The target is an HTH arsR-type domain-containing protein from bacteria.

Target sequence: MKEFLRVMKALSDPTRVKILKILERRSMCVCELQTALGSAQSTTSKHLKILEDAGLAASHKDGLWVNYTLADGRQSAYAASILGNLRHWLNDEGEIGDLLEDIERIDRYEILNKN

Starting nanobody, numbered sequentially along the chain: QVQLVESGGALVQPGGSLRLSCAASGFIFGIITVRWYRQAPGKEREWVAAISAYSSKITYEDSVKGRFTISRDDARNTVYLQMNSLKPEDTAVYYCAAREVSKRILFGQRPSPYHWGQGTQVTVSS

Structure prediction before any mutation:
């Protein structure tokens, strides 16, 4: 029950759903996700923590970057099932479609140079 | 000044066809995404079709796929929605909406807002 509810609670937020849909397309650092979502770093980091704790997202260091991806599903059968279905949902809806178009235009190296 | 003007709405019989136009001004036309929405009386506005900035990727809502075709004419700064095999359930006010998409999106840059047309009425009735 507890693990199931953690996964379901992690999905019960529009921003976290958007993050998952973005991560289906490419790995992202926090700054890229902030830029795509138009949200503060602390808020974005909280969402990523919730997703990680639910077994829906994972982070990896690559030099100076911390990259986020979808989790591989090994930590939770509930998370694995959701991630498998989510790839087929919401793809062409207006707001998600806009986000997916925008992430093609985000360049982490330009973000660093403008900070 | 950014403006969108829809036209082409009419009363048609089931099985008929209409072509809606969305004339855009005040945009750099090659960098806009255009979406068609519709709203039937008493219902929420729903997305119908889109043509993306730059790549001109086209997508459709499932109920109109194969019947509706979106296209753009860069010379006229206009996006079209060709609607074939019209059904009574297609009756709605049709809106075009457009936003500019920056070639590069920088840290702290806000997403461009959507601009909306006033709508054009499509009625499919015997």
């Amino acid at each position: 029950m507890k693990e199931f509810l953690r996964v379901m609670k992690a999905l019960s937020d529009p921003t976290r759903v958007k993050i998952l849909k973005i991560l289906e397309r490419r790995s992202m650092c926090v700054c890229e996700l902030q830029t795509a979502l138009g949200s503060a770093q602390s808020t974005t980091s909280k969402h990523l923590k919730i997703l990680e704790d639910a077994g829906l997202a994972a982070s990896h260091k690559d030099g100076l970057w911390v990259n986020y991806t979808l989790a591989d599903g090994r930590q939770s059968a509930y998370a694995a099932s959701i991630l498998g279905n989510l790839r087929h949902w919401l793809n062409d809806e207006g707001e998600i479609g806009d986000l997916l178009e925008d992430i093609e235009r985000i360049d982490r190296y330009e973000i660093l140079n403008k900070n | 000044q950014v403006q969108l003007v829809e036209s082409g709405g009419a009363l048609v019989q089931p099985g008929g066809s209409l072509r809606l136009s969305c004339a855009a001004s005040g945009f750099i036309f090659g960098i806009i995404t255009v979406r068609w929405y519709r709203q039937a009386p008493g219902k929420e506005r729903e997305w119908v079709a889109a043509i993306s900035a730059y790549s001109s990727k086209i997508t459709y809502e499932d109920s109109v796929k194969g019947r509706f075709t979106i296209s753009r004419d860069d010379a006229r700064n206009t996006v079209y929605l060709q609607m074939n095999s019209l059904k009574p359930e297609d009756t709605a006010v049709y809106y075009c909406a457009a936003r500019e998409v920056s070639k590069r999106i920088l840290f702290g840059q806000r997403p461009s807002p959507y601009h909306w047309g006033q709508g054009t009425q499509v009625t499919v009735s015997s």

All structures and binding outcomes here are predictions drawn from a modelled interface, and none is measured.

## Round 1: K103P

Lys103, in the binder's CDR3 loop, only grazes target Arg105. With proline in its place, predicted binding is greatly reduced, and the starting design remains the running best.

The variant cannot be placed reliably on the target, so there are no new contacts to read. Proline restricts the backbone and may, in this sequence, favor an unsuitable loop shape.

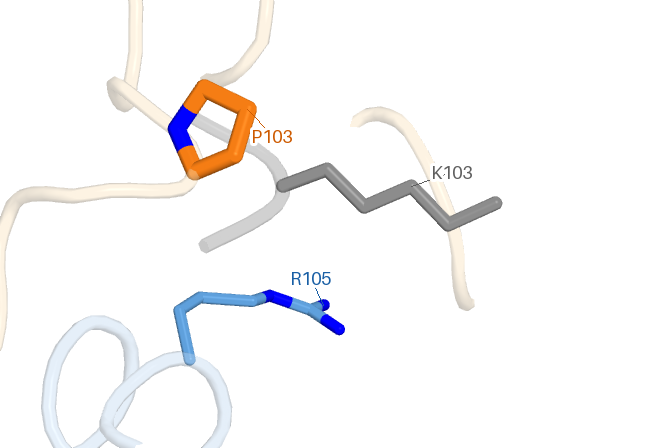
K103P beside target Arg105, with the variant laid onto the earlier design's pose, the old side chain in gray, the new one in orange and the target residue in blue. Here and below, any dashes link polar atoms that lie close in one sampled model; the text goes by what most predictions agree on, which may be fewer bonds.

## Round 2: S102P

The neighboring CDR3 residue, Ser102, also has only a marginal contact with target Arg105. Changing it to proline improves predicted binding, and S102P is carried forward in the running best.

Pro102 engages the target no more than serine does, and elsewhere binder Thr59 and Phe107 lose their respective contacts with target Asp92 and Gln34. The contacts do not explain the gain. One possibility is that proline here steadies a useful CDR3 conformation.

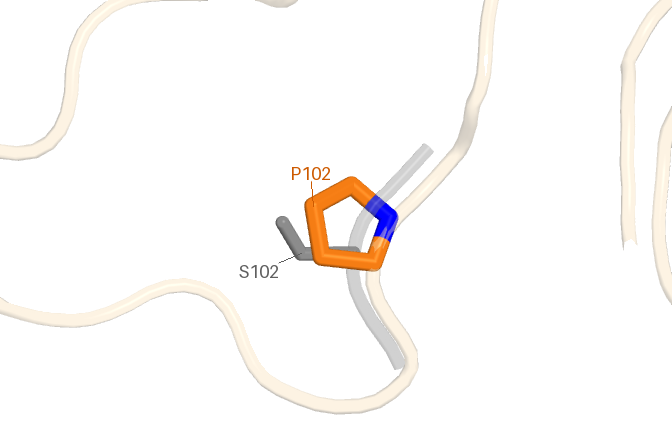
S102P in close-up, with no target residue near enough to be drawn.

## Round 3: V101R

Binder Val101, in CDR3, rests against Glu101 and Arg105 on a target helix. The predicted effect of arginine here is strongly negative, and the mutation is dropped.

No dependable bound arrangement emerges. Although this helix is rich in acidic residues, a long, positive side chain may be crowded in the valine's space or repelled by target Arg105.

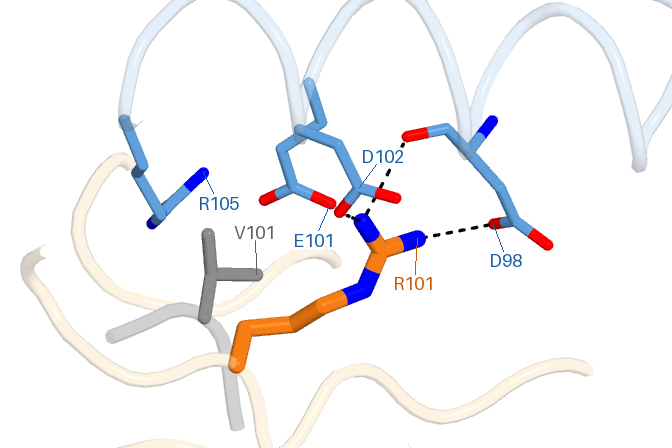
V101R with target Asp98, Glu101, Asp102 and Arg105.

## Round 4: I105L

Ile105 in CDR3 lies against target Asp102, Arg105 and Ile106, and its backbone hydrogen-bonds to that of Arg105. When it becomes leucine, the modelled interface deteriorates, so isoleucine stays.

Leu105 keeps the backbone bond and the contact with target Ile106, but trades packing against Asp102 and Arg105 for Thr35. Binder Phe107 also regains target Gln34. Leucine branches one carbon farther from the backbone than isoleucine, a shape that probably fits this site less well.

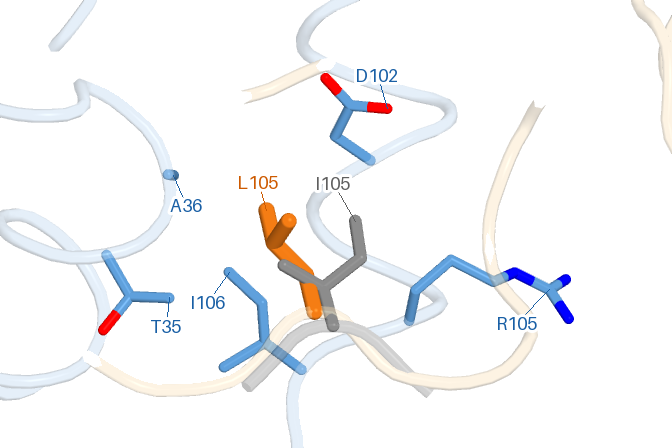
I105L among target Thr35, Ala36, Asp102, Arg105 and Ile106.

## Round 5: F107I

This mutation puts isoleucine in place of CDR3 Phe107, which leans on target Ile111. Predicted binding is greatly improved, and the running best becomes S102P+F107I.

Ile107 nestles among target Cys31, Glu32, Arg108, Glu110 and Ile111, with backbone-to-backbone hydrogen bonds to Glu110 and Leu112. Target Asp107 gains a salt bridge from binder Arg104 and a backbone bond from binder Ile105, while binder Leu106 reaches target Leu112. Binder Arg99 gives up its salt bridge to target Glu101 and its bond to the Asp98 backbone. The smaller, β-branched side chain probably lets CDR3 lie close enough to pair with the target loop like a strand.

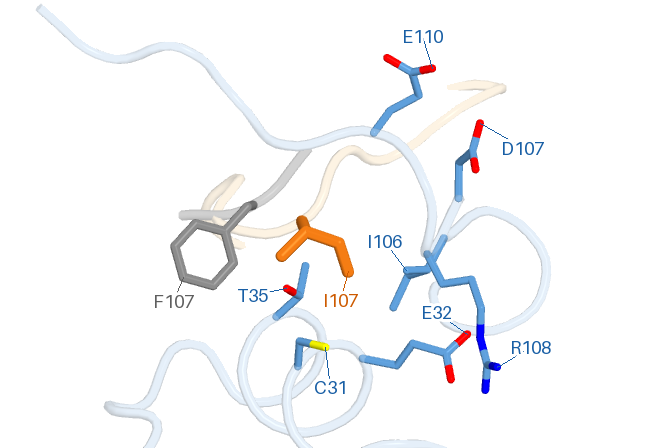
F107I surrounded by target Cys31, Glu32, Thr35, Ile106, Asp107, Arg108 and Glu110.

## Round 6: R104G

Arg104 in CDR3 forms salt bridges with target Asp107 and Glu110 and also lies along Glu110. Replacing it with glycine sharply reduces predicted binding, and the running best keeps arginine.

Gly104 merely brushes target Arg105 and Glu110, and binder Ile105 loses its backbone bond to target Asp107. Like charges also approach each other: binder Lys57 nears target Arg25, and binder Asp62 nears target Asp92. The missing salt bridges are the likely cause, perhaps along with a looser backbone.

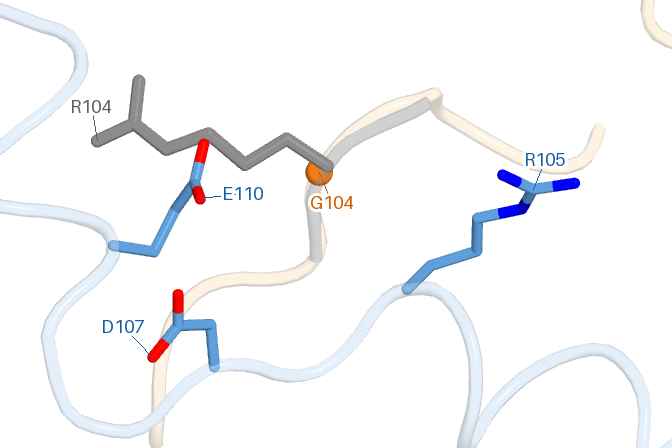
R104G with target Arg105, Asp107 and Glu110.

## Round 7: Q109N

CDR3 Gln109 makes only faint contact with target Thr35 and Leu112, and asparagine offers the same amide on a shorter side chain. The modelled interface deteriorates markedly, so Gln109 is retained.

Asn109 has the same faint contacts, but binder Arg104 and Ile105 both lose their links to target Asp107. This suggests an indirect effect on how the loop sits, which the contacts at the mutated position do not explain.

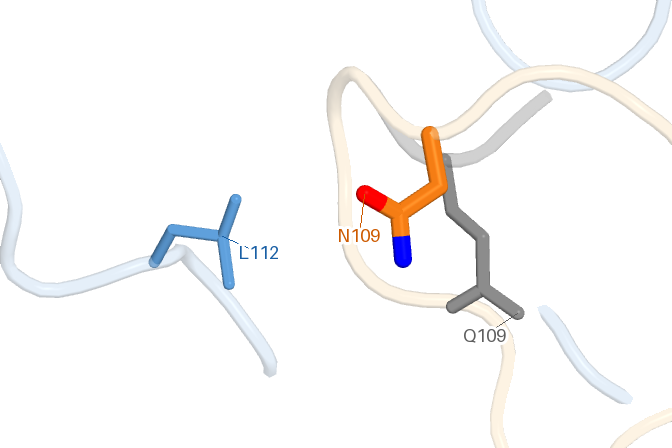
Q109N next to target Leu112.

## Round 8: P111I

Pro111, farther along CDR3, sits against target Gly38. Isoleucine at this position has a negative predicted effect and is not carried forward.

The new side chain contacts target Asp102 instead of Gly38, and binder Arg99 recovers its hydrogen bond to the backbone of target Asp98. These gains apparently do not make up for the fit or rigidity of the proline ring.

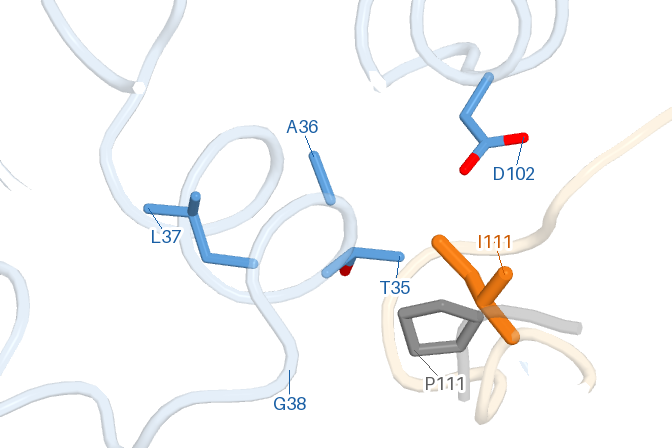
P111I with target Thr35, Ala36, Leu37, Gly38 and Asp102.

## Round 9: G108A

The backbone of CDR3 Gly108 hydrogen-bonds to target Thr35. Alanine adds a methyl group, and predicted binding falls steeply. The running best is unchanged.

Ala108 has no lasting contact with the target. Binder Arg104 and Ile105 let go of target Asp107, although binder Leu106 picks up target Ile111. The loop may need backbone angles, or a close approach to the target, that only glycine readily allows.

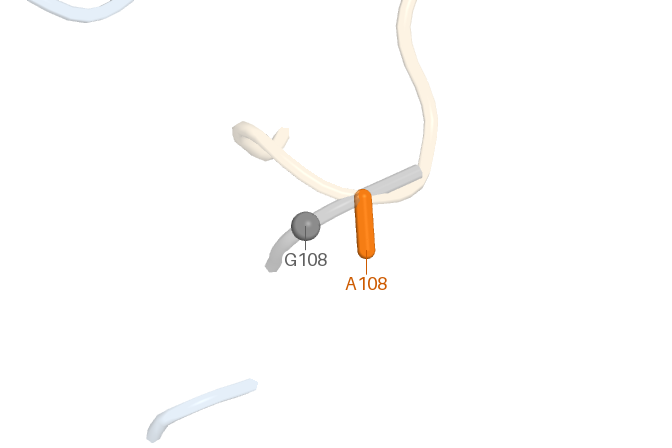
G108A with the old binder laid onto the new pose and no target residue close enough to be drawn.

## Round 10: L106Y

Leu106 in CDR3 contacts target Glu110 and Leu112. With the larger, aromatic tyrosine here, predicted binding is reduced, and leucine remains in the running best.

Tyr106 keeps those partners and adds target Ile111, yet the salt bridge and backbone bond to target Asp107 disappear. Making room for the ring may shift the neighboring binder residues, costing more than the extra packing returns.

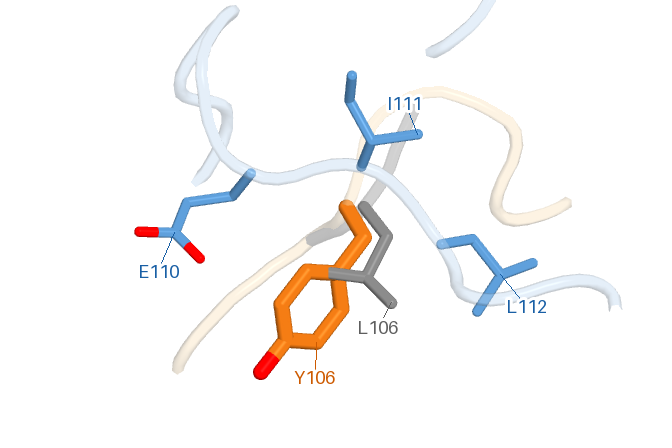
L106Y against target Glu110, Ile111 and Leu112.

## Round 11: I105L

In the S102P+F107I background, binder Ile105 touches target Asp102, Arg105 and Ile106 and pairs with the backbones of Arg105 and Asp107. The predicted effect of leucine in this setting is strongly negative, and the mutation is set aside.

Leu105 preserves the side-chain contacts and adds target Thr35, but loses the backbone bond to Asp107. Binder Arg104 loses its salt bridge to that same aspartate, binder Ile107 its packing against target Glu110, and binder Pro111 its contact with target Gly38. Bonds regained by binder Arg99 do not appear to compensate. Together with round 4, this suggests that isoleucine's shape helps keep CDR3 aligned.

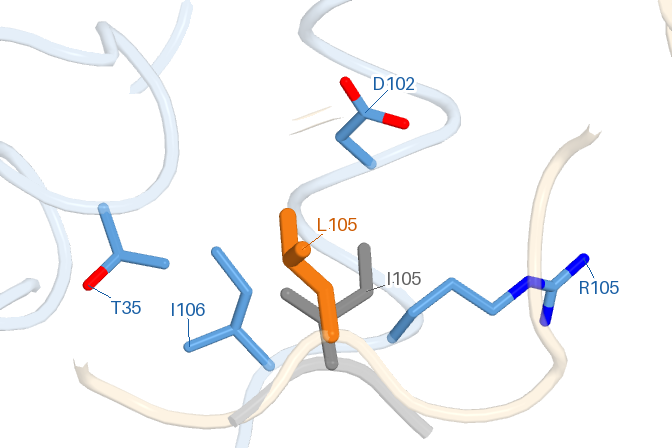
I105L with target Thr35, Asp102, Arg105 and Ile106.

## Round 12: L106Q

Binder Leu106, lying against target Glu110 and Leu112, is changed to glutamine, which is similar in size but polar. The modelled interface deteriorates severely, and the running best stands.

Gln106 only skims target Thr35 and Lys114. Target Glu110 loses its packing with binder Arg104 and its backbone bond with binder Ile107, and binder Val101 parts from target Glu101. Given the tyrosine result, this position seems to favor a side chain that is both nonpolar and moderate in size.

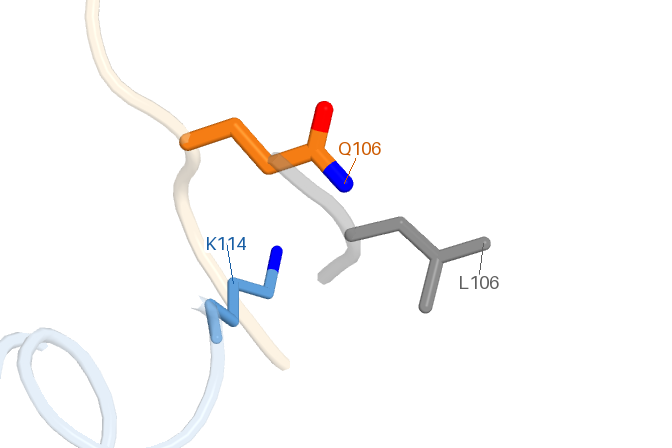
L106Q near target Lys114, with the old binder laid onto the new pose.

## Round 13: G108D

Aspartate now replaces binder Gly108, whose backbone bonds to target Thr35. Predicted binding is much reduced, so glycine stays.

The modelling yields no trustworthy placement for this variant. Since alanine also fares poorly, simply having a side chain here is the likely problem, and a negative charge near an acidic target surface may add to it.

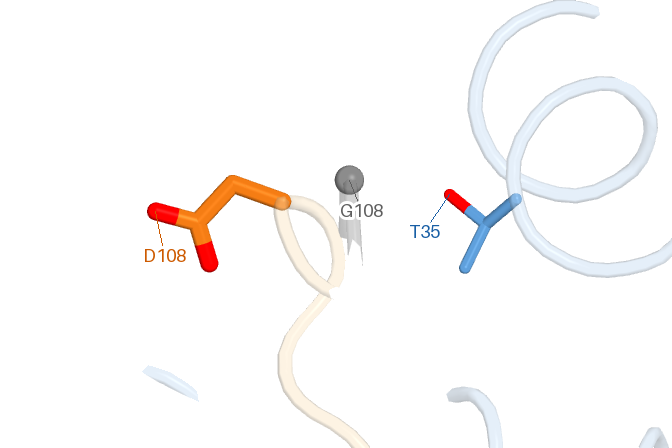
G108D beside target Thr35.

## Round 14: K103P

In the running best, S102P+F107I, binder Lys103 has just a glancing contact with target Arg105. Substituting proline has a positive predicted effect, and K103P joins the running best.

Pro103 touches target Arg105 just as lightly, and the only added contact is a salt bridge from Lys57 in CDR2 to target Asp92. The same mutation is strongly unfavorable in round 1, so its effect depends on the surrounding sequence. Proline may stabilize a loop shape made accessible by S102P, F107I or both, but no variant separates these possibilities.

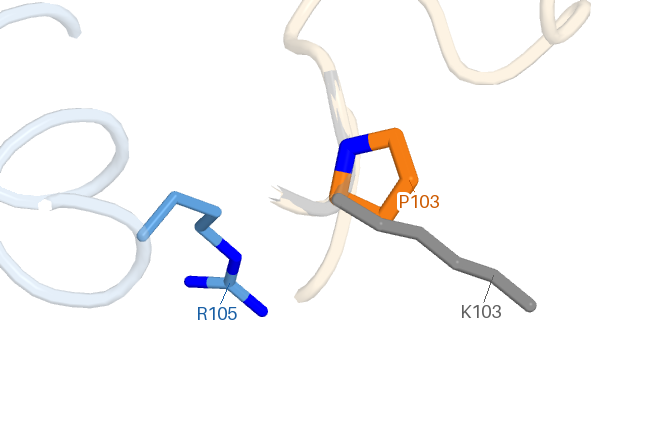
K103P alongside target Arg105.

## Round 15: K57T

Lys57 in CDR2, salt-bridged to target Asp92, is changed to the short, neutral threonine. Predicted binding is essentially unchanged, and the running best keeps lysine.

Thr57 makes no persistent target contact. The salt bridge therefore seems to contribute little, as is common for ion pairs exposed to water, and it is unlikely to account for the gain in round 14.

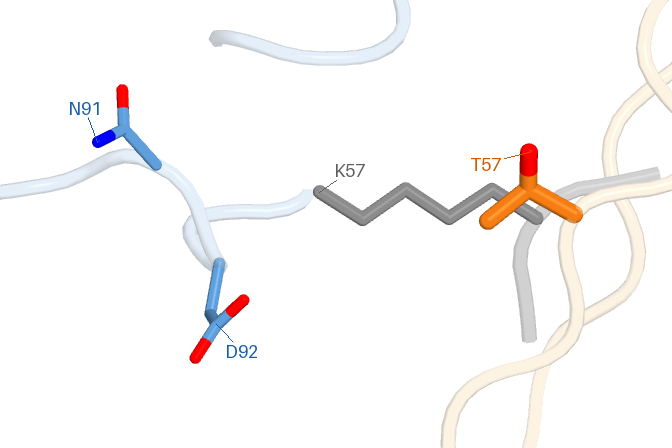
K57T with target Asn91 and Asp92.

## Round 16: I107H

Binder Ile107 sits among target Cys31, Glu32, Arg108, Glu110 and Ile111 and pairs with the backbones of Glu110 and Leu112. Histidine here brings a large reduction in predicted binding and is not kept.

His107 hydrogen-bonds to target Thr35 but packs only against Ile111, and its backbone pairing is gone. Binder Ile105, Leu106 and Gly108 lose their links to target Asp107, Leu112 and Thr35, respectively. Phenylalanine shows similarly limited packing, which suggests that a flat ring cannot settle where isoleucine does.

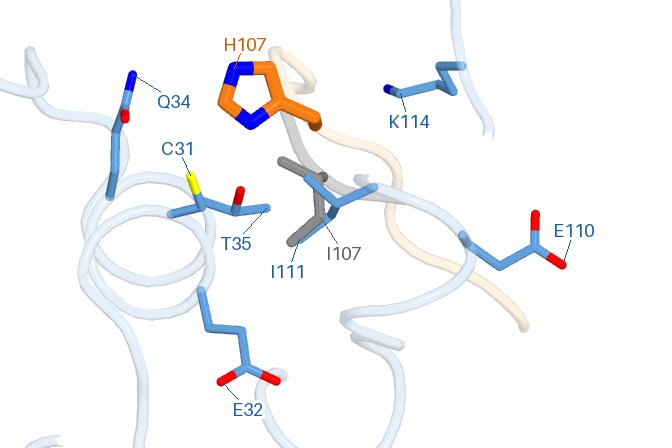
I107H among target Cys31, Glu32, Gln34, Thr35, Glu110, Ile111 and Lys114.

## Round 17: Y54R

Tyr54 in CDR2 rests on target Glu101 and Arg105, and its backbone hydrogen-bonds to Glu101. With arginine in its place, the modelled interface deteriorates greatly, leaving the running best as it is.

Arg54 loses those interactions and brings its positive charge close to target Arg105. Binder Val101 gains a contact with that arginine, while binder Lys57 separates from target Asp92. Charge repulsion and the loss of tyrosine's packing probably both contribute.

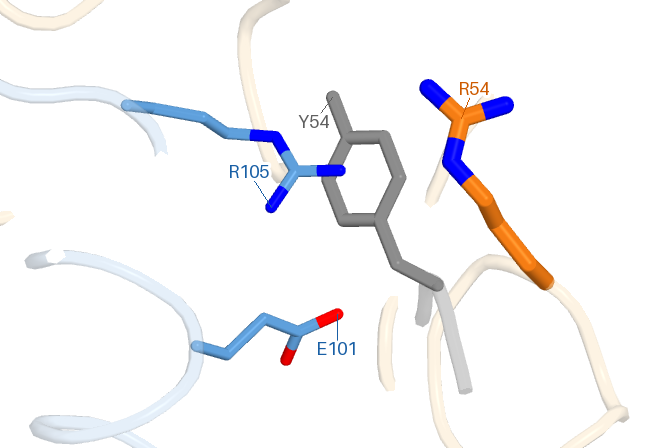
Y54R with target Glu101 and Arg105.

## The best design

The best design overall is S102P+K103P+F107I. Its interface is modelled with confidence, and its predicted binding is greatly improved over the starting nanobody.

Final sequence: QVQLVESGGALVQPGGSLRLSCAASGFIFGIITVRWYRQAPGKEREWVAAISAYSSKITYEDSVKGRFTISRDDARNTVYLQMNSLKPEDTAVYYCAAREVPPRILIGQRPSPYHWGQGTQVTVSS

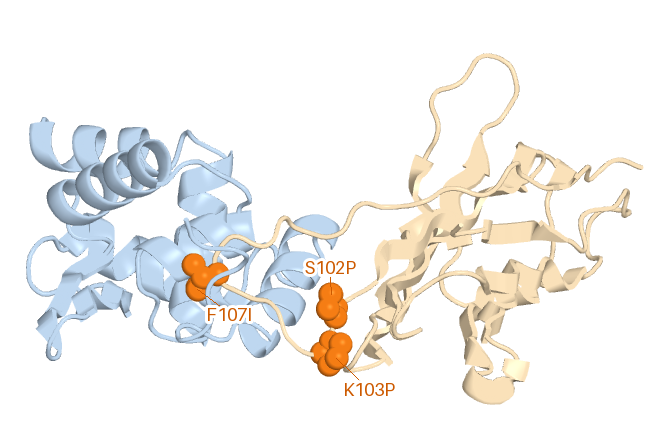
The whole final complex, with the target in pale blue, the binder in pale orange and the side chains changed by S102P+K103P+F107I as orange spheres.

## What this target wants from a binder

The predictions favor a CDR3 that pairs backbone to backbone with the target stretch from Arg105 to Leu112. On the binder, this calls for isoleucine at 105 and 107, a medium-sized nonpolar leucine at 106, and arginine at 104 to meet target Asp107 and Glu110. Many of the less favorable variants lose their hold on target Asp107.

Loop shape appears to matter as well. The models prefer binder Gly108 beside target Thr35, Gln109 over asparagine, and Pro111 against target Gly38. Proline is favored at binder position 102, and at 103 in the design that already carries S102P+F107I.

Along the target's acidic helix, binder Arg35 and Arg99 form salt bridges with target Asp98 and Asp102, respectively, and binder Tyr114 hydrogen-bonds to Asp98. Binder Thr33 and the backbones of Ala53 and Tyr54 hold target Glu101. Of these binder residues only Tyr54 is varied, so the importance of the rest is inferred from contacts. The salt bridge from binder Lys57 looks dispensable.

The predictions disfavor arginine at binder positions 54 and 101, where target Arg105 interrupts the acidic surface. They also argue against glycine at 104, leucine at 105, tyrosine or glutamine at 106, aromatic rings at 107, and even a small side chain at 108.